# Supplementary Note: Sequential Replacements in a Nanobody Directed at a DUF6950 Domain-Containing Protein

The target is the DUF6950 domain-containing protein from *Rhodospirillales bacterium* 39-66-50.

Target sequence: MRRIEGWERRFADYLLARKDIPFEWGANDCATFMFGAVATITGQAMRPVTWSSALEAARVIEADGGLGNAACAPLGRPSQNWREIRRGDVATIDQDGRPAICVCTGQTLCGPGPNGLEHLPLDRAINVWKVG

Starting nanobody, with residues numbered sequentially along the chain as in the target: QVQLVESGGGLVQAGGSLRLSCAASGFTYSNYIMHWYRQAPGKEREWVAAINWSSGRTHYADSVKGRFTISRDNAKNTVYLQMNSLKPEDTAVYYCNVEAPISFYRRKSYWGQGTQVTVSA

The predicted pose of the binder on its target:
Amino acid sequence: MRRIEGWERRFADYLLARKDIPFEWGANDCATFMFGAVATITGQAMRPVTWSSALEAARVIEADGGLGNAACAPLGRPSQNWREIRRGDVATIDQDGRPAICVCTGQTLCGPGPNGLEHLPLDRAINVWKVG
Amino acid sequence: QVQLVESGGGLVQAGGSLRLSCAASGFTYSNYIMHWYRQAPGKEREWVAAINWSSGRTHYADSVKGRFTISRDNAKNTVYLQMNSLKPEDTAVYYCNVEAPISFYRRKSYWGQGTQVTVSA
């Protein structure tokens, strides 16, 4: 995937529009938020091979941890060096052996919490995927 | 705080029907996914069905597809499990469960006390 012209402003607008939108399964969960960010930056939807009933069931009946890295796989192979992450890139963090999906703002890793976007330090990233 | 209370269990003959209820309270957000699990004596707890509270979309384990129906009543904050064509192997304590996000990367599970379903041959 390649980043489109003007992606910086589009991504800033995407983050601002979601600043106060709470977490919601299927509409604004960590995977859906990441998919929207990637589509905003590249102008292309991620290939939704995993939007089948099996993927949806995994989001509903199993822990996010198994789904987190798999949802990011269409972006290619990850790096384990958090220092390589750039604004607009995707990462997972370790939460009790279960990777959680987030998006880099440049200074932080972010994702949708119960009261809107939440932020963590960049060095929490375990796996990093370049977007474009 | 989230509280879940199951009801509707009992003794029923094979081929019969029961309807379980899970009354929910203390929800801060209406976008939860509600689950039914069951646990037979000496066995691990197994997932049965789920409903996305906001969309109404449902999911079922293969062992219950076509026999069980999960539904919701948003006005009553209640989820139902209609169980038809019951078999002795459906005998278990049935639990409702919700997983609430406490941050973007952490979840907390809430469980009810369970309701016993016994299916006699």
């Amino acid at each position: 995937m390649r980043r489109i012209e003007g992606w910086e402003r589009r991504f800033a607008d995407y983050l601002l529009a979601r600043k106060d939108i709470p977490f919601e399964w299927g509409a604004n969960d960590c995977a859906t938020f990441m998919f929207g960010a990637v589509a905003t930056i590249t102008g292309q939807a991620m290939r939704p091979v995993t939007w089948s009933s099996a993927l949806e069931a995994a989001r509903v009946i199993e822990a996010d941890g198994g789904l987190g890295n798999a949802a990011c796989a269409p972006l290619g192979r990850p790096s384990q060096n958090w220092r390589e992450i750039r604004r607009g890139d995707v990462a997972t963090i370790d939460q009790d052996g279960r990777p959680a999906i987030c998006v880099c703002t440049g200074q932080t890793l972010c994702g949708p919490g119960p009261n809107g976007l939440e932020h963590l330090p960049l060095d929490r990233a375990i796996n990093v995927w370049k977007v474009g | 705080q989230v509280q879940l209370v199951e009801s509707g269990g009992g003794l029923v003959q094979a081929g019969g029907s029961l309807r379980l209820s899970c009354a929910a309270s203390g929800f801060t957000y209406s976008n939860y996914i509600m689950h039914w699990y069951r646990q037979a004596p000496g066995k691990e707890r197994e997932w049965v069905a789920a409903i996305n509270w906001s969309s109404g979309r449902t999911h079922y384990a293969d062992s219950v597809k076509g026999r069980f129906t999960i539904s919701r009543d948003n006005a009553k904050n209640t989820v139902y499990l209609q169980m038809n064509s019951l078999k002795p192997e459906d005998t278990a304590v049935y639990y409702c469960n919700v997983e609430a996000p406490i941050s973007f990367y952490r979840r907390k599970s809430y469980w009810g006390q369970g309701t016993q379903v016994t299916v006699s041959a």

Both the interfaces and the binding effects described here are computed, the effects by scoring model-generated complexes; nothing was measured.

## 1. Replacements I102L and S109D

Both positions lie in CDR3. In the parent sequence, here the starting nanobody, Ile102 only grazes target Pro114, and Ser109 has no steady target contact. The pair is predicted to be tolerated, with no real change in affinity, and the parent sequence stays as it was. Leu102 still makes only slight contact, now with target Pro114 and Glu118, while Asp109 forms a salt bridge with target Arg98. The binder also shifts, and its Asn31 leaves target Glu24. The new charge pairing may simply be offset by such losses.

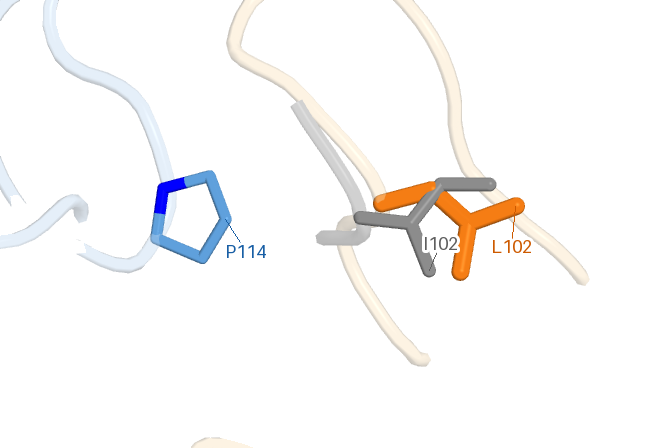
I102L beside target Pro114, with the old side chain in gray, the new one in orange and the target residue in blue. Throughout, dashed lines are the polar contacts of just the one model drawn; only those that persist from model to model count as bonds in the text.

## 2. Replacements S103E and Y105R

This round stays in CDR3. Ser103 lightly touches target Gly113, Pro114 and Glu118, whereas Tyr105 rests against target Ile93, Gln95 and Leu120. Together the replacements are predicted to be strongly damaging, and neither is kept. The model gives no reliable placement for the new side chains, so the reason has to be read from the old contacts: Glu103 would probably bring a negative charge towards target Glu118, which is also negative.

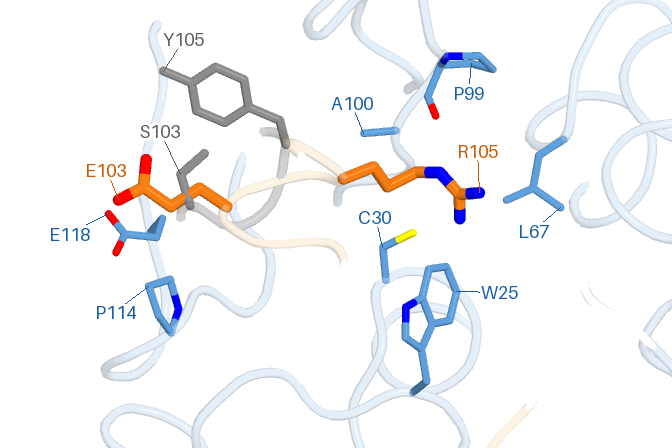
S103E and Y105R, with target residues including Trp25, Pro114 and Glu118.

## 3. Replacements H35M and R57Y

His35, in CDR1, contacts target Val60 and hydrogen-bonds to its backbone. Arg57, in CDR2, forms a salt bridge with target Glu56. Exchanging both is predicted to be tolerated, leaving affinity about level, and the parent sequence is retained. Met35 has no steady target contact and Tyr57 only brushes target Ser53. Since two polar contacts vanish at little predicted cost, they probably contribute modestly in this parent sequence.

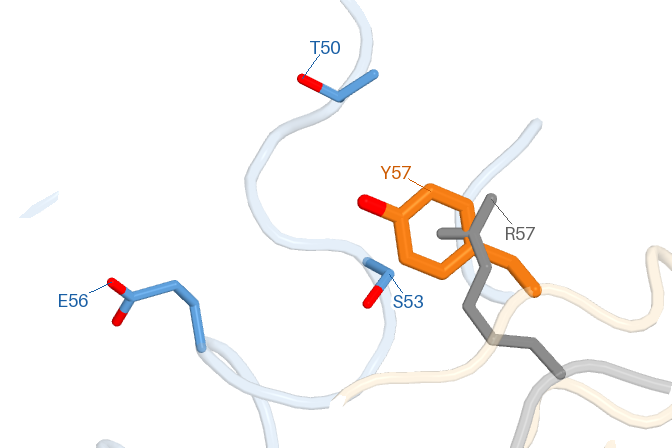
R57Y near target Thr50, Ser53 and Glu56.

## 4. Replacements Y29H and F104R

Tyr29 of CDR1 sits against target Pro114. Phe104 of CDR3 is surrounded by target Cys30, Ile93, Cys102, Gly111, Pro112, Glu118 and Leu120, and its backbone hydrogen-bonds to Glu118. Changing the two together is expected to reduce affinity severely, so the parent sequence carries on without them. Neither new side chain is placed with confidence. A likely reason is that Arg104 would put a positive charge into surroundings that are mostly nonpolar.

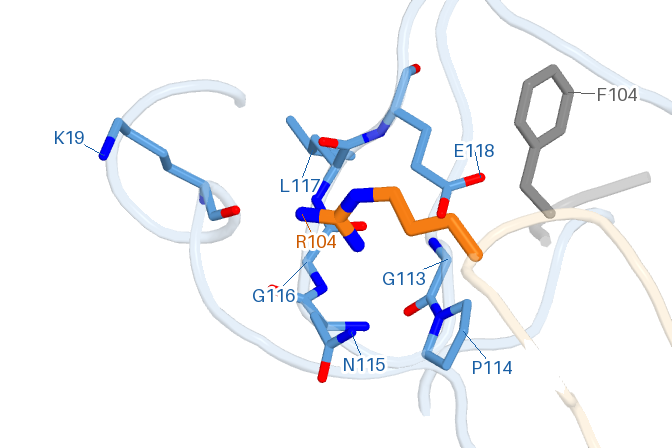
F104R, with the variant laid onto the earlier design's pose, near target Pro114 and Glu118.

## 5. Replacements Y105F and R107K

Both replacements are conservative: Y105F removes only a hydroxyl group, and R107K keeps a positive charge. Tyr105 contacts target Ile93, Gln95 and Leu120; Arg107 lies against target Trp25, with the like charge of target Arg98 nearby. Even so, the pair is predicted to be highly damaging, and the parent sequence is unchanged. The new side chains have no dependable modelled position, and the earlier contacts do not explain so large a loss from such small changes.

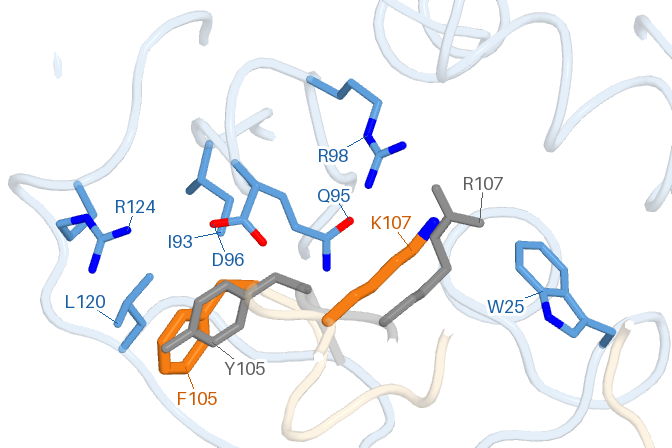
Y105F and R107K near target Trp25, Ile93, Gln95, Arg98 and Leu120.

## 6. Replacements R106P and R107G

These neighbours in CDR3 are both arginines in the parent sequence. Arg106 contacts target Gln95, and Arg107 lies against target Trp25. Their joint replacement is expected to reduce affinity greatly and is not carried forward. No trustworthy arrangement of the variant emerges. The pair removes two long, charged side chains, leaving a compact ring and a bare hydrogen, so lost reach is a plausible cause, though the round cannot divide the blame.

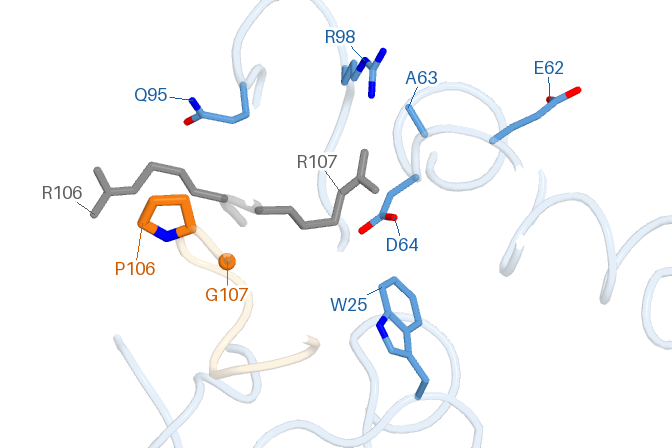
R106P and R107G, with the variant laid onto the earlier design's pose, near target Trp25, Gln95 and Arg98.

## 7. Replacements S30D and P101I

Ser30, in CDR1, has no steady target contact, while Pro101, in CDR3, rests on target Phe23. This combination is predicted to be highly advantageous, and the design with both replacements becomes the parent sequence. Asp30 still lacks a steady contact. Ile101 keeps Phe23 and adds target Pro114. The binder shifts, bringing Asn31 into contact with Pro114, including a hydrogen bond to its backbone, and Trp47 onto target Trp25; Arg107 leaves Trp25. The larger nonpolar surface of Ile101 probably suits Phe23 and Pro114, but S30D was never tested apart from it.

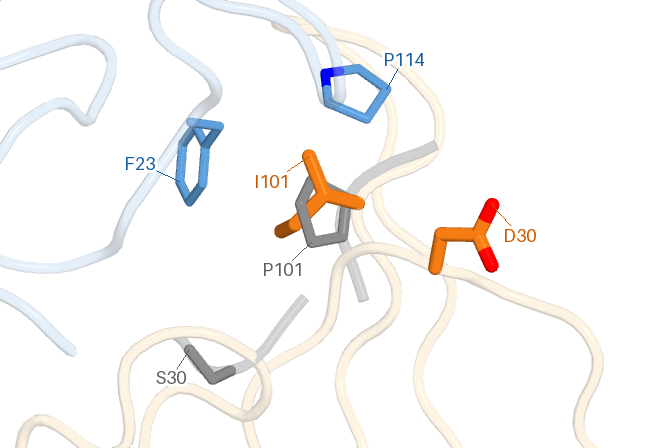
S30D and P101I near target Phe23 and Pro114.

## 8. Replacements I101L and S103I

Ile101, newly in place, touches target Phe23 and Pro114. Ser103 remains in light contact with target Gly113, Pro114 and Glu118. Replacing both is predicted to be severely damaging, which leaves the parent sequence with Ile101 and Ser103. The variant's side chains cannot be placed confidently. I101L preserves nonpolar character, so S103I, which puts a bulkier, greasy side chain near charged Glu118, may be the greater burden; the pairing leaves this open.

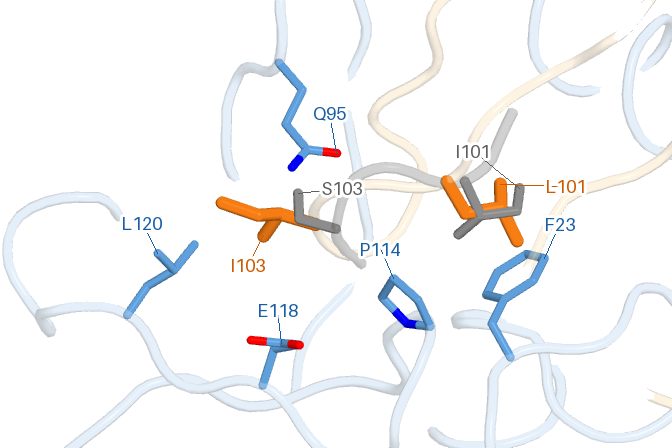
I101L and S103I near target Phe23, Pro114 and Glu118.

## 9. Replacements S103G and Y105E

Ser103 has its same light contacts, and Tyr105 now lies against target Ile93 and Leu120. The two replacements are expected to reduce affinity, a clear loss though not an extreme one, and the parent sequence stands. Gly103 keeps the light contacts of Ser103. Glu105 retains Leu120 and gains a salt bridge with target Arg124, but gives up Ile93, while binder Phe104 loses Cys30. Exchanging an aromatic ring for a charged chain beside nonpolar residues probably costs more than the salt bridge returns.

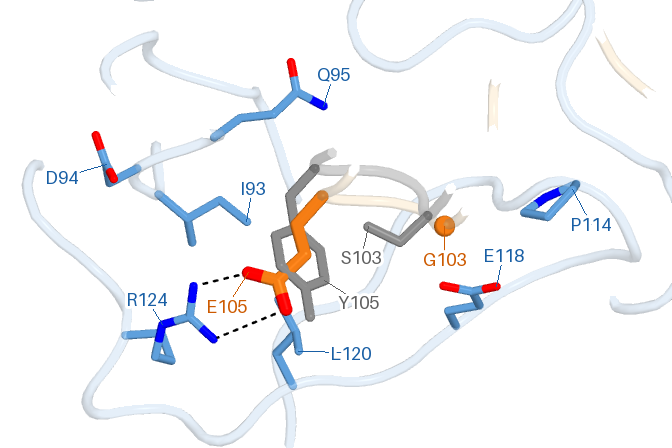
S103G and Y105E near target Ile93, Pro114, Glu118, Leu120 and Arg124.

## 10. Replacements S54N and I102L

Ser54, in CDR2, has no steady target contact. Ile102, in CDR3, makes slight contact with target Pro114 and Glu118. This pair is predicted to be advantageous, by a clear margin, and both replacements enter the parent sequence. Asn54 still finds no steady partner, and Leu102 touches the same two residues as lightly as before. The one recorded gain is at binder Asn52, which now rests on target Trp25. Direct contacts therefore do not account for the improvement, and neither replacement can be credited alone.

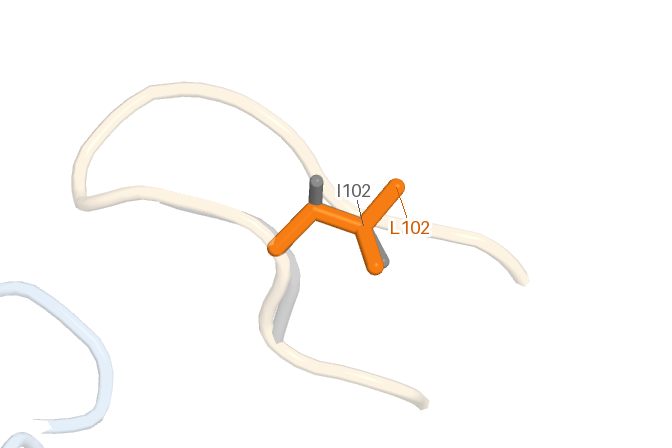
I102L, with no target residue close enough to be drawn.

## 11. Replacements N52S and R106N

Asn52, in CDR2, contacts target Glu24 and Trp25 and hydrogen-bonds to the backbone of Trp25. Arg106, in CDR3, lies on target Gln95. Shortening both side chains is predicted to be strongly damaging, and the parent sequence keeps Asn52 and Arg106. Ser52 only grazes Glu24, and Asn106 only grazes Gln95. Trp47 of the binder also leaves target Trp25 and Ala54. Arg107 gains a salt bridge with target Glu62, which does not make up the difference. The shorter side chains probably reach too little of the target.

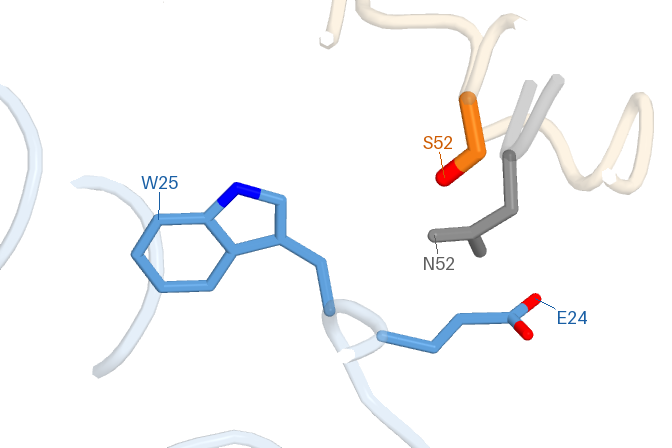
N52S near target Glu24 and Trp25.

## 12. Replacements S55N and R107W

Ser55, in CDR2, hydrogen-bonds to target Glu24, and Arg107, in CDR3, now rests on target Phe23. The double replacement is expected to reduce affinity sharply; the parent sequence is not altered. Asn55 merely skims Glu24, while Trp107 moves onto target Trp25 and Ala54. The binder shifts, and Trp47 loses those same two target residues. Perhaps the bulky Trp107 displaces existing contacts rather than adding to them.

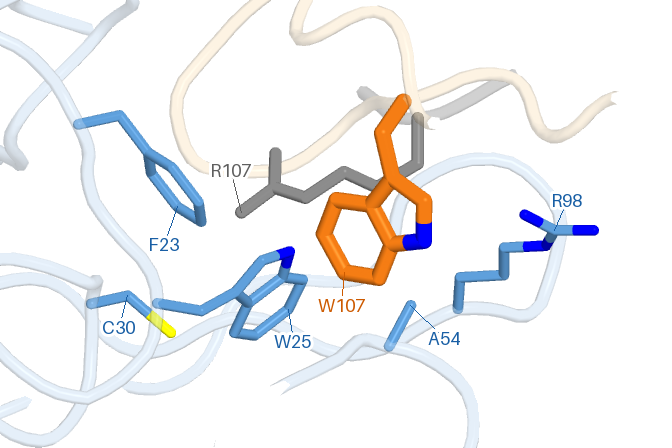
R107W near target Phe23, Trp25, Cys30, Ala54 and Arg98.

## 13. Replacements S103D and Y105L

Ser103 lightly touches target Gly113, Pro114 and Glu118; Tyr105 contacts target Ile93, Gln95 and Leu120. Changing them together is predicted to be strongly damaging, and the parent sequence remains in force. Asp103 sits near the like charge of Glu118. Leu105 keeps Gln95 and Leu120 but not Ile93, and Phe104 loses Cys30 and Ile93. Repulsion between Asp103 and Glu118 is one likely contributor.

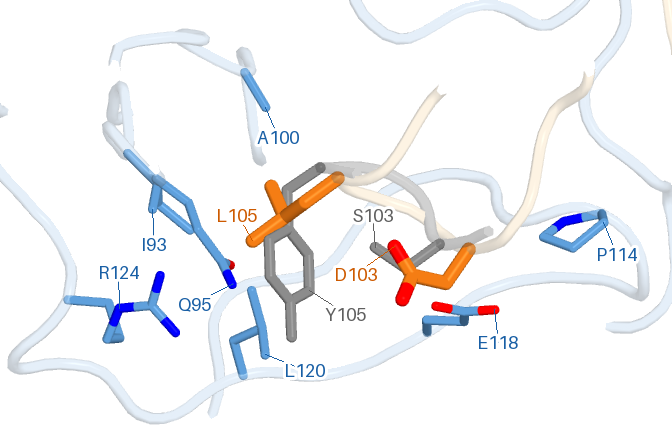
S103D and Y105L near target Ile93, Gln95, Glu118 and Leu120.

## 14. Replacements N52F and Y105T

Asn52 bonds to the backbone of target Trp25 and also touches Glu24, while Tyr105 lies against target Ile93, Gln95 and Leu120. This pair, too, is predicted to be severely damaging and is set aside. Neither new side chain has a reliable modelled position. Phe52 cannot make a side-chain hydrogen bond, so the bond to Trp25 is presumably lost.

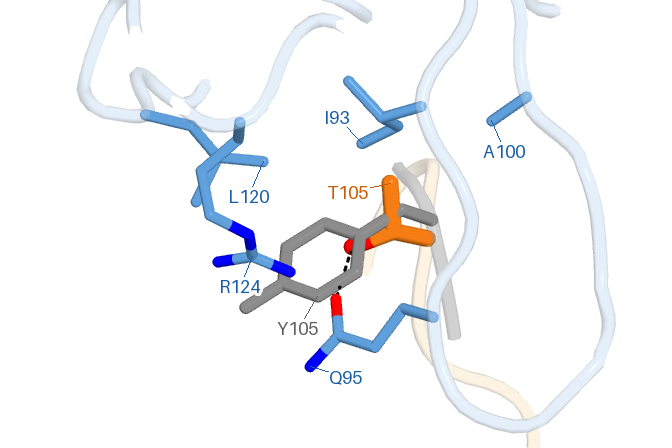
Y105T near target Ile93, Gln95 and Leu120.

## 15. Replacements A50Y and E99D

Ala50, in CDR2, sits on target Trp25, and Glu99, in CDR3, only skims target Ile61. The replacements are expected to reduce affinity greatly, so the parent sequence passes on intact. Tyr50 makes just light contact with Trp25 and Arg59, and Asp99 with Trp25. The binder shifts; Trp47 loses Trp25 and Ala54, and Asn31 loses its bond to the backbone of target Pro114. Tyrosine is much larger than alanine and probably crowds this spot.

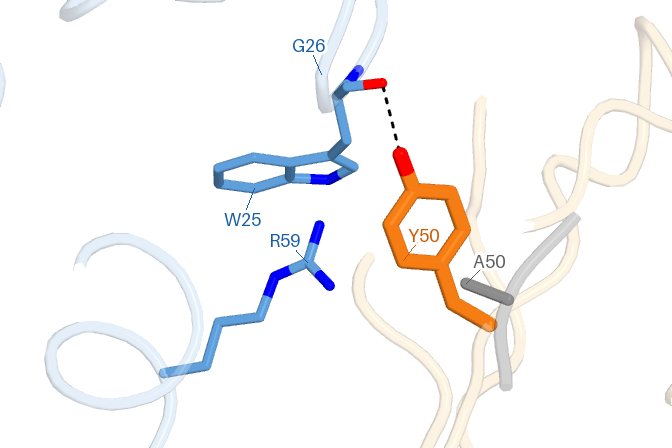
A50Y near target Trp25, Gly26 and Arg59.

## 16. Replacements N52S and R106D

N52S returns with a different partner. Asn52 contacts target Glu24 and Trp25, bonding to the backbone of the latter, and Arg106 lies on target Gln95. The result is again predicted to be strongly damaging, and the parent sequence is kept. Ser52 hydrogen-bonds to Glu24 but loses Trp25, as do binder Trp47, Ala50 and His59. Asp106 stays on Gln95 but nears target Asp96, where like charges probably repel.

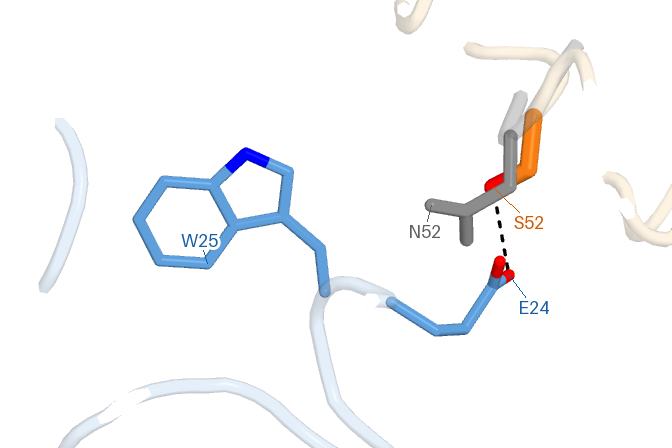
N52S near target Glu24 and Trp25.

## Final design and what this target wants

The best-ranked design carries S30D, P101I, S54N and I102L, and is predicted to be far better than the start, with moderate confidence in its interface.

Final nanobody: QVQLVESGGGLVQAGGSLRLSCAASGFTYDNYIMHWYRQAPGKEREWVAAINWNSGRTHYADSVKGRFTISRDNAKNTVYLQMNSLKPEDTAVYYCNVEAILSFYRRKSYWGQGTQVTVSA

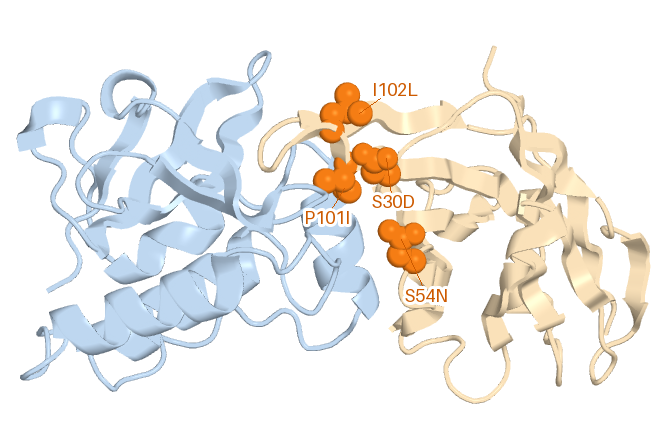
The whole final complex, with the target in pale blue, the binder in pale orange and the side chains that differ from the start as orange spheres.

The predictions favor a CDR3 with nonpolar and aromatic side chains at its core. Phe104 fills the mostly nonpolar surroundings of target Cys30, Ile93 and Leu120, where an arginine is best avoided. Tyr105 beside it is worth keeping: five different substitutes all accompany losses, though always with a second replacement. Ile101 suits target Phe23 and Pro114. Position 103 seems to want a small, uncharged residue, and acids near target Glu118 look unwise.

Arg106 and Arg107 also appear best left alone, since even lysine at 107 coincides with a large loss, although no round isolates either. Around target Trp25, the predictions favor Asn52 for its hydrogen bond and a small residue at position 50. Positions 35 and 57 look more forgiving, but they were tested only in the starting design; in the final one Arg57 pairs with target Glu24, so that freedom may not persist.